Nanobody substitutions against a Sel1 repeat-containing protein

The target is a Sel1 repeat-containing protein from Lonepinella koalarum.

Target sequence: MLKKLLLVTMIGLSFSISIYANEIDDLMVKAEQGDEQALFDLALKYYHGDGVKQAYKQATYWYQQAAEQGVRN

Starting nanobody, numbered sequentially along the chain: QVQLVESGGGLVQPGGSLRLSCAASGSTFRRPASGWYRQAPGKQRELVAHIFEDGGTNYADSVKGRFTISRDNAKNTVYLQMNSLKPEDTAVYYCNELSLPEGVPITDTKGRHFSWGQGTQVTVSS

All structures and binding outcomes here are computed predictions, not measurements.

1. The first variant makes Phe52→Leu in CDR2, where the phenylalanine lies against the target's Tyr47, Tyr56, Ala59 and Tyr63. Computed binding goes down relative to the starting design, which remains the running best. The variant has no reliable docked position. Leucine is still hydrophobic, but it probably cannot replace a broad, flat ring among these tyrosines.

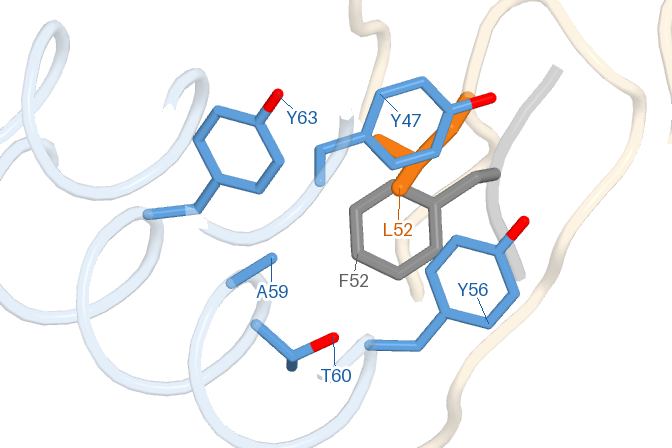
Phe52→Leu beside target Tyr47, Tyr56, Ala59, Thr60 and Tyr63, with the old side chain gray, the new one orange and the target's residues blue. Dashes in these pictures mark polar contacts in a single prediction; only those that persist from model to model count as bonds in the text.

2. Glu53→Val comes with Thr107→Asn. Glu53 only grazes the target's Tyr47, and Thr107 in CDR3 has no lasting contact. The pair lowers computed binding and is dropped. The nanobody can no longer be placed with confidence, which such sparse contacts do not explain.

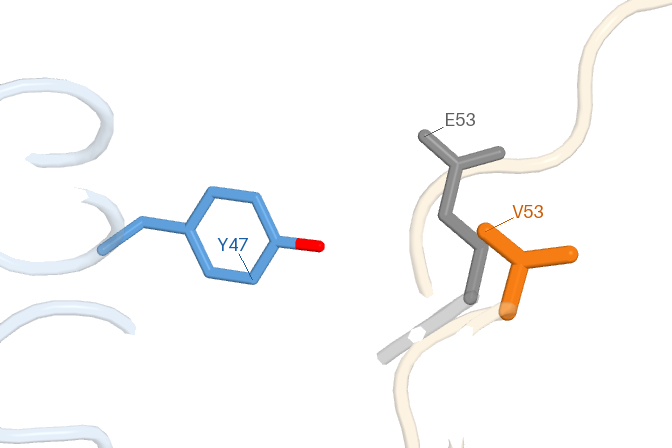
Glu53→Val near target Tyr47, with the variant laid onto the earlier design's pose.

3. This variant combines Ala33→Ile, Pro105→Ser and Phe114→Val. Ala33 in CDR1 touches the target's Tyr63, Pro105 has no regular partner, and Phe114 in CDR3 covers the target's Phe40, Tyr63 and Ala67. Computed binding goes up, and the variant becomes the running best. Ile33 and Val114 keep their predecessors' partners, while Ser105 stays free. Binder Arg45 now reaches Val71 and Asn58 hydrogen-bonds to Thr60, though binder Leu47 leaves Thr60 and Asp54 loses a hydrogen bond to Tyr47. More bulk on one side of Tyr63 and less on another may improve the fit, but no single substitution can be credited.

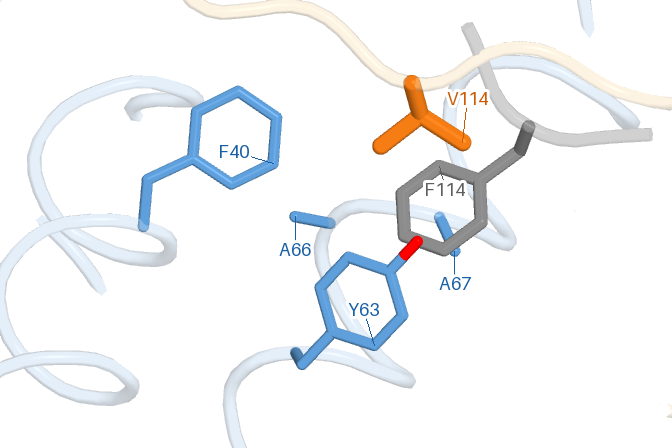
Phe114→Val with target Phe40, Tyr63, Ala66 and Ala67.

4. Ile33→Pro replaces a side chain resting on the target's Tyr63. Computed binding falls sharply, so isoleucine stays. No dependable pose emerges. Proline lacks a backbone NH and restricts the main chain, so it may distort the end of CDR1 in a way that neither alanine nor isoleucine does.

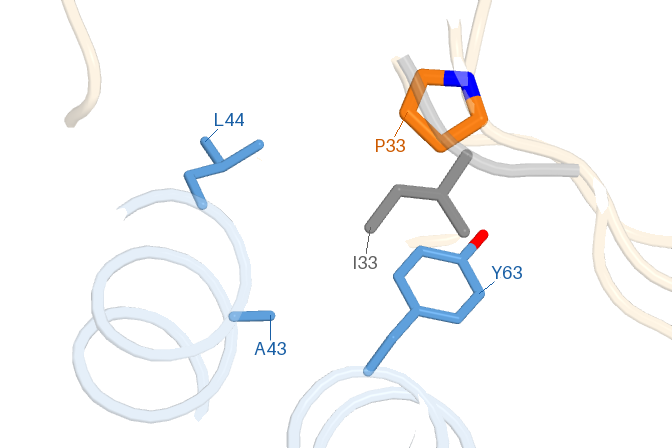
Ile33→Pro with target Ala43, Leu44 and Tyr63.

5. Phe52→Leu is made again, now in the running best, where the ring contacts the target's Tyr47, Tyr56 and Ala59. The result is a large drop in computed binding, and Phe52 is retained. Once more the docking is uncertain. Seeing this in both backgrounds suggests that the site needs the ring's shape as well as its hydrophobicity.

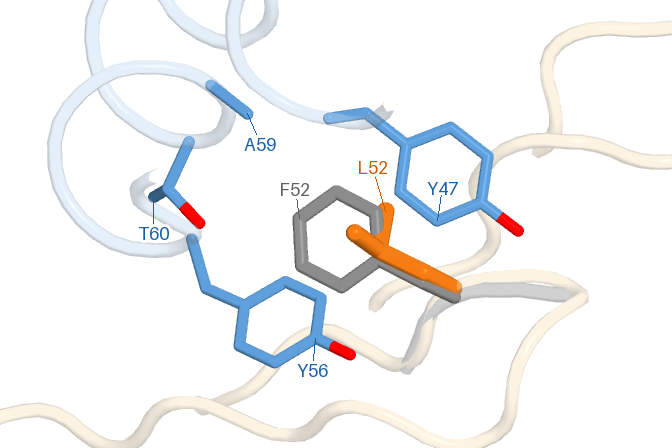
Phe52→Leu among target Tyr47, Tyr56, Ala59 and Thr60, with the variant laid onto the earlier design's pose.

6. Pro32→Ile and Glu97→Val alter residues that only brush the target, at Leu44 and Tyr63 respectively. Together they raise computed binding, and both are carried forward. Ile32 lightly touches Leu44 and Tyr47, and Val97 remains marginal to Tyr63. Binder Asn96 gains a hydrogen bond to Tyr63, while Asn58 loses its bond to Thr60 and Arg112 comes off Phe40. The benefit may be indirect, from releasing the CDR1 backbone or removing a charge near an aromatic surface.

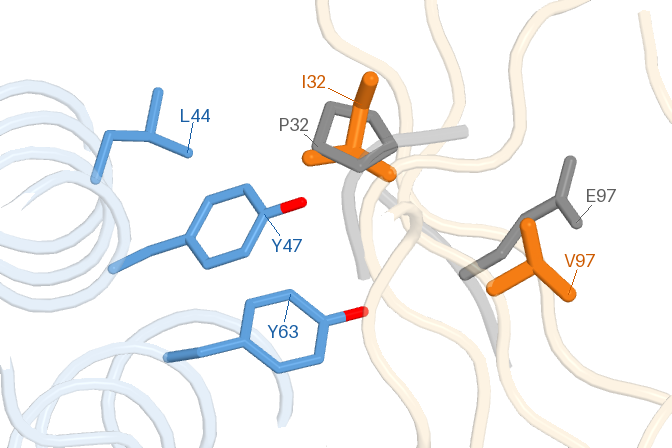
Pro32→Ile and Glu97→Val near target Leu44, Tyr47 and Tyr63.

7. Thr109→Pro changes a CDR3 residue that sits against the target's Gln37. Up goes computed binding, giving a new running best. Proline keeps that contact, and binder Ile106 now also reaches the target's His48. The proline ring plausibly holds this long loop in a shape that suits the target's helices.

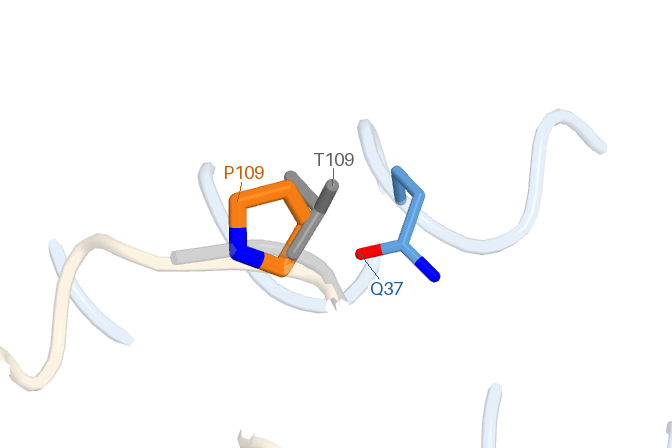
Thr109→Pro beside target Gln37.

8. Leu98→Lys is paired with Arg112→Gly. Leu98 packs against the target's Phe40 and Tyr63, with a backbone hydrogen bond to the latter. Arg112 at this point hydrogen-bonds to Gln37, forms a salt bridge with Asp41 and leans on Leu44. Computed binding goes down steeply, and neither substitution is kept. The complex has no trustworthy pose. Putting a charge against aromatic rings and deleting a salt bridge could each be costly.

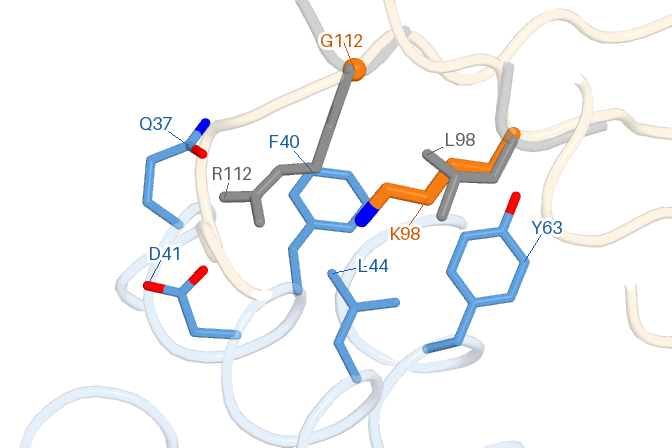
Leu98→Lys and Arg112→Gly with target Gln37, Phe40, Asp41, Leu44 and Tyr63, the variant laid onto the earlier design's pose.

9. Next come Phe52→Trp, Ile106→Val and Val114→Leu. On the target, Phe52 meets Tyr47, Tyr56 and Ala59, Ile106 meets Leu44 and His48, and Val114 meets Phe40, Tyr63 and Ala67. Computed binding is much lower, and the running best stands. Trp52 and Leu114 keep the same partners, but the shorter Val106 misses His48. Binder His50 loses its hydrogen bond to Thr60, Leu47 loses a contact it had regained there, and Asp54 gives up packing on Tyr56 while gaining a hydrogen bond to Tyr47. The larger indole may nudge CDR2 out of place, although the other substitutions could contribute.

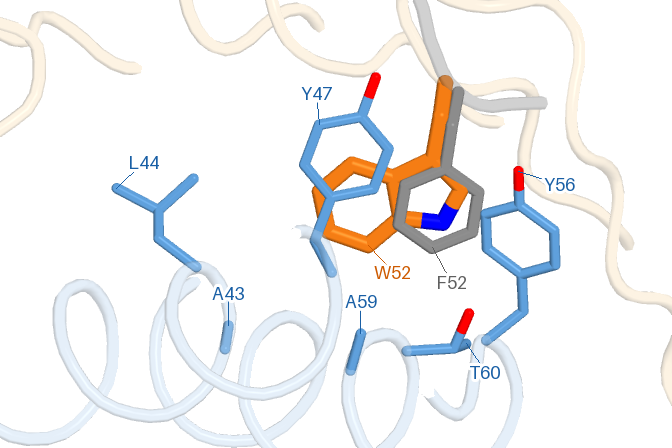
Phe52→Trp with target Ala43, Leu44, Tyr47, Tyr56, Ala59 and Thr60.

10. This variant carries Phe52→Ile, Asn58→Gln and Leu98→Gly. Phe52 occupies its site by the target's Tyr47, Tyr56 and Ala59, Asn58 touches Lys57 and Thr60, and Leu98 lies on Phe40 and Tyr63. A large fall in computed binding follows, and the set is discarded. Ile52 no longer reaches Ala59, Gln58 loses Lys57, and Gly98 retains only the backbone hydrogen bond to Tyr63. Binder Leu47 loses its contact with Thr60, His50 its hydrogen bond there, and Pro109 its contact with Gln37. Arg112 makes new contacts with Gln37, Phe40 and Asp41, but these apparently cannot offset thinner packing under both loops.

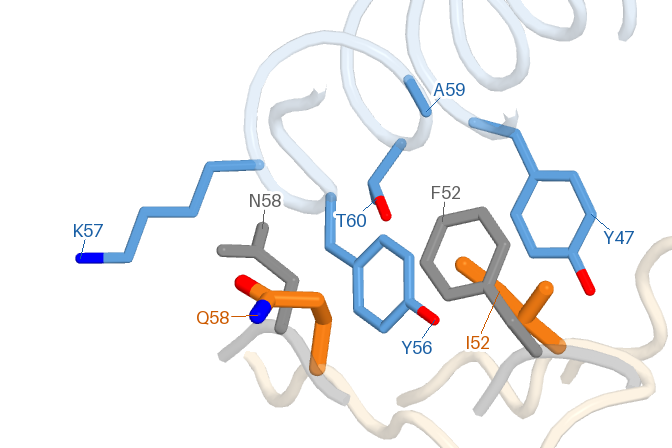
Phe52→Ile and Asn58→Gln with target Tyr47, Tyr56, Lys57, Ala59 and Thr60.

11. Glu53→Arg reverses a charge at the fringe of the target's Tyr47, and Asn96→Asp alters a residue that both packs against and hydrogen-bonds to Tyr63. Computed binding drops heavily, leaving the running best as it is. No convincing pose is found. Aspartate has asparagine's shape but cannot donate a side-chain hydrogen bond and is costly to bury, which may matter beside Tyr63. The part played by Arg53 is unresolved.

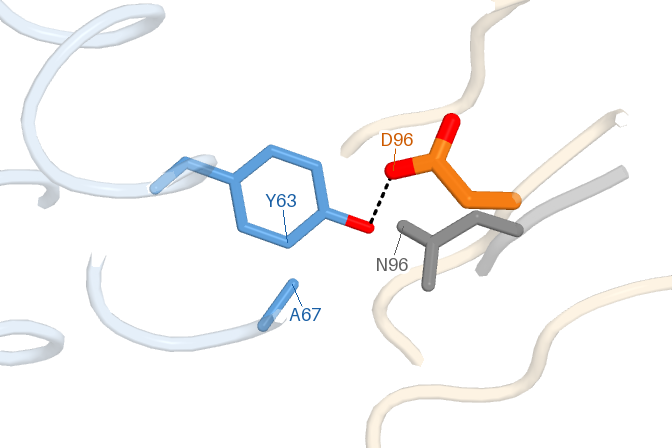
Asn96→Asp near target Tyr63 and Ala67.

12. Pro109→Leu changes the residue that rests on the target's Gln37. This sends computed binding far down, so proline stays. Leu109 contacts Asp41 instead, and binder Val114 loses Tyr63 and Ala67. Those losses further along the loop suggest a shift in how CDR3 sits, consistent with proline acting through backbone shape more than through hydrophobic contact.

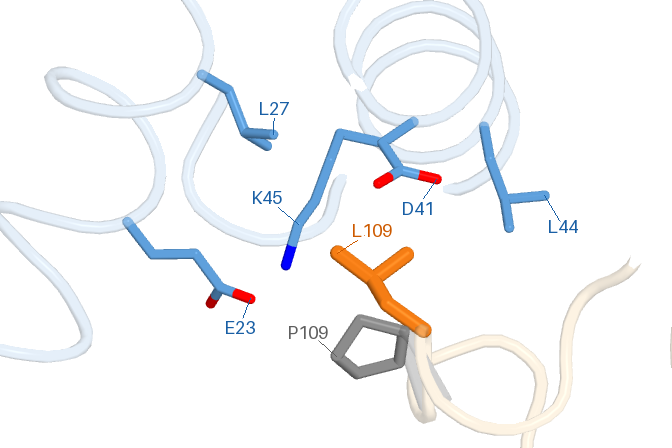
Pro109→Leu with target Glu23, Leu27, Asp41, Leu44 and Lys45, the old binder laid onto the new pose.

13. His50→Gly and Asp54→Leu both fall in CDR2. His50 hydrogen-bonds to the target's Thr60 and packs against it and Tyr63. Asp54 lies against Tyr47 and Tyr56, hydrogen-bonding to both, with the Tyr47 bond involving backbone. Computed binding goes down by a wide margin, and both original residues are kept. The variant does not dock reliably. Neither replacement can make side-chain hydrogen bonds, and glycine probably leaves a gap as well.

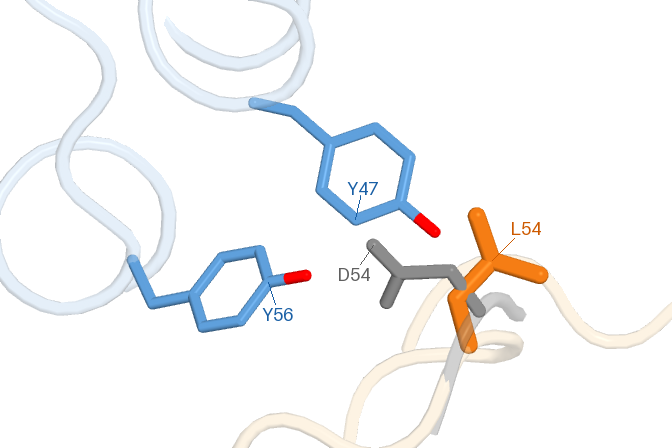
Asp54→Leu beside target Tyr47 and Tyr56.

14. Thr28→Asn, Val97→Leu and Leu100→Val are made together. Thr28 and Leu100 have no persistent contact, and Val97 just skims the target's Tyr63. Computed binding rises, and this variant takes over as the running best. The new residues are just as peripheral as the old. Binder Arg112 trades Leu44 for Phe40, and Leu98 loses its backbone hydrogen bond to Tyr63. These contacts do not explain the gain, which may reflect a small adjustment of the loops.

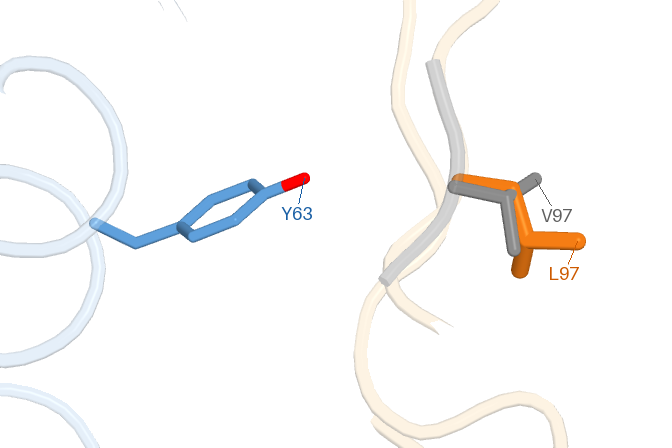
Val97→Leu near target Tyr63.

15. Asn58→Gly removes a side chain that now touches the target's Tyr56, Lys57 and Thr60 and again hydrogen-bonds to Thr60. Computed binding plunges, and Asn58 remains. The nanobody's placement becomes uncertain. As this substitution stands alone, it points directly to position 58, where the short amide probably supplies both packing and a polar partner for the threonine hydroxyl. Glycine may also loosen the backbone.

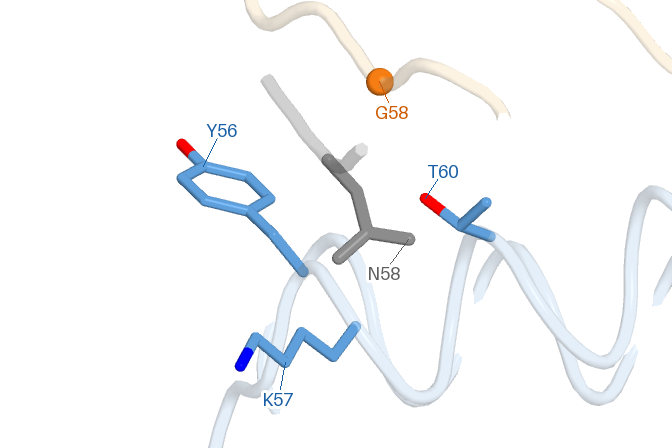
Asn58→Gly with target Tyr56, Lys57 and Thr60.

16. The substitutions here are Glu53→Thr, Thr57→Arg and Arg112→Asn. Binder Glu53 and Thr57 make only glancing contact with the target's Tyr47 and Tyr56, respectively. Arg112 hydrogen-bonds to Gln37, lies on Phe40 and pairs with Asp41. Computed binding ends up far lower, and none is carried forward. There is no well-defined pose. Asparagine lacks the charge and reach for the salt bridge, a plausible cause, though the CDR2 changes may also contribute.

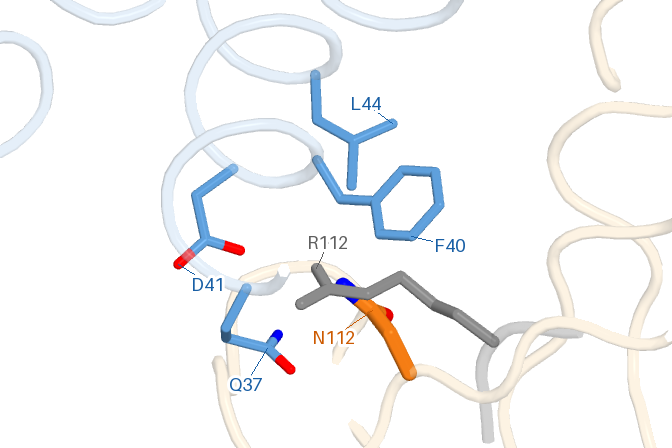
Arg112→Asn with target Gln37, Phe40, Asp41 and Leu44.

17. His50→Arg joins Thr57→Ala and Pro109→Ile. His50 sits on the target's Thr60 and Tyr63, hydrogen-bonded to the former, while Thr57 grazes Tyr56 and Pro109 contacts Gln37. Computed binding goes down markedly, so the running best is unchanged. The modelled arrangement is unreliable. A long, charged arginine may not fit the histidine's space, and isoleucine gives up proline's backbone constraint, so either could be responsible.

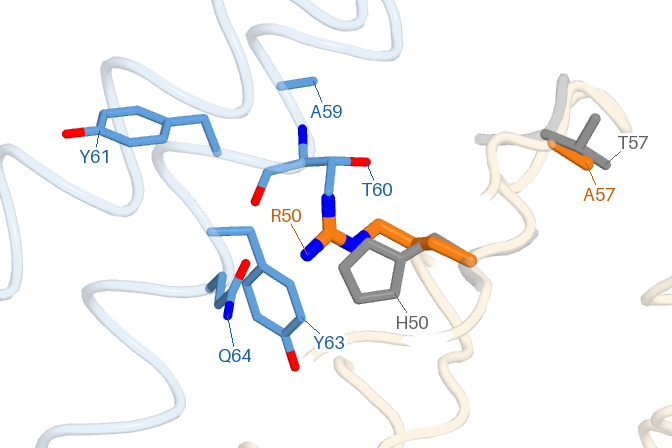
His50→Arg and Thr57→Ala with target Ala59, Thr60, Tyr61, Tyr63 and Gln64, the variant laid onto the earlier design's pose.

18. Phe52→Asn, Asn58→Trp and Ile106→Ala span CDR2 and CDR3. Phe52 contacts the target's Tyr47, Tyr56 and Ala59, Asn58 contacts Tyr56, Lys57 and Thr60, and Ile106 contacts Leu44 and His48. The loss in computed binding is large, and the variant is set aside. It yields no credible pose. The changes remove an aromatic ring, put bulk where a small amide sat and shorten a hydrophobic contact, and any of these could hurt.

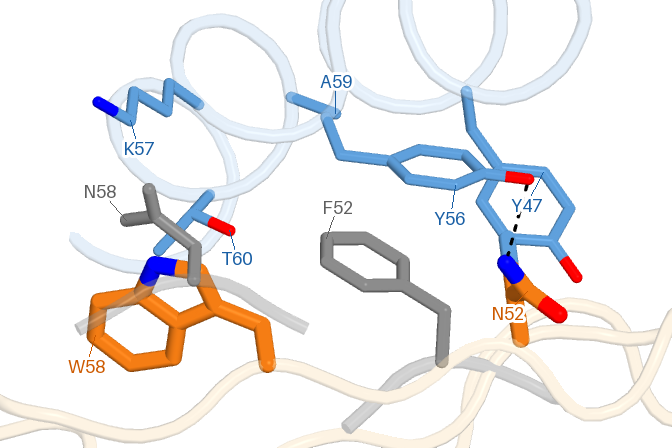
Asn58→Trp and Phe52→Asn with target Tyr47, Tyr56, Lys57, Ala59 and Thr60.

The best design overall is variant 14, with computed binding far above that of the start and a moderately confident predicted interface. It carries Thr28→Asn, Pro32→Ile, Ala33→Ile, Glu97→Leu (by way of valine), Leu100→Val, Pro105→Ser, Thr109→Pro and Phe114→Val.

Final sequence: QVQLVESGGGLVQPGGSLRLSCAASGSNFRRIISGWYRQAPGKQRELVAHIFEDGGTNYADSVKGRFTISRDNAKNTVYLQMNSLKPEDTAVYYCNLLSVPEGVSITDPKGRHVSWGQGTQVTVSS

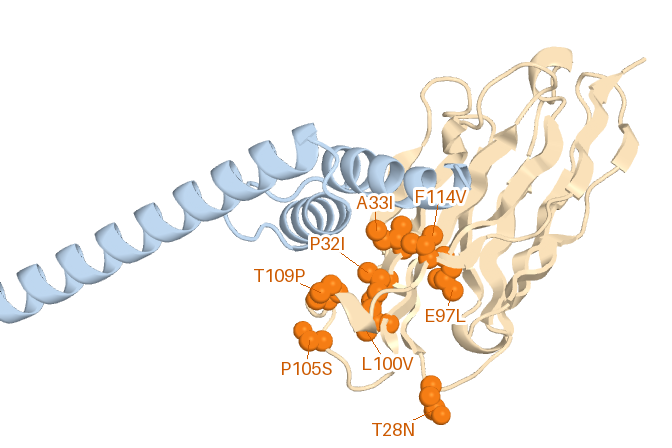
The whole final complex, with the target pale blue, the binder pale orange and the side chains that differ from the start as orange spheres.

Against this helical, tyrosine-rich surface, the predictions favor leaving CDR2 as it starts. Phe52 supplies a ring of suitable size among the target's Tyr47, Tyr56 and Ala59. Around it, compact polar side chains make hydrogen bonds, His50 and Asn58 to the target's Thr60 and Asp54 to its Tyr56.

Around the target's Phe40, Tyr63 and Ala67, they favor aliphatic side chains at binder positions 33, 98 and 114, with a neutral Asn96 bonded to Tyr63. Further along CDR3, Ile106 spans the target's Leu44 and His48, Pro109 meets Gln37, and Arg112 offers a positive charge to Asp41. Framework residues Tyr37, Arg45, Leu47 and Trp116 complete the interface against the target's Thr60, Gln64, Ala67 and Val71.

The clearest things to avoid, each tested alone, are leucine at 52 or 109, proline at 33 and glycine at 58. Grouped substitutions also argue, less directly, against new charges at 50, 96 or 98 and against replacing Glu53, Asp54 or Arg112, or shortening Ile106. The predictions favor keeping the hydrogen-bonding side chains and the Phe52 ring in place while tuning hydrophobic size and loop shape in CDR1 and CDR3.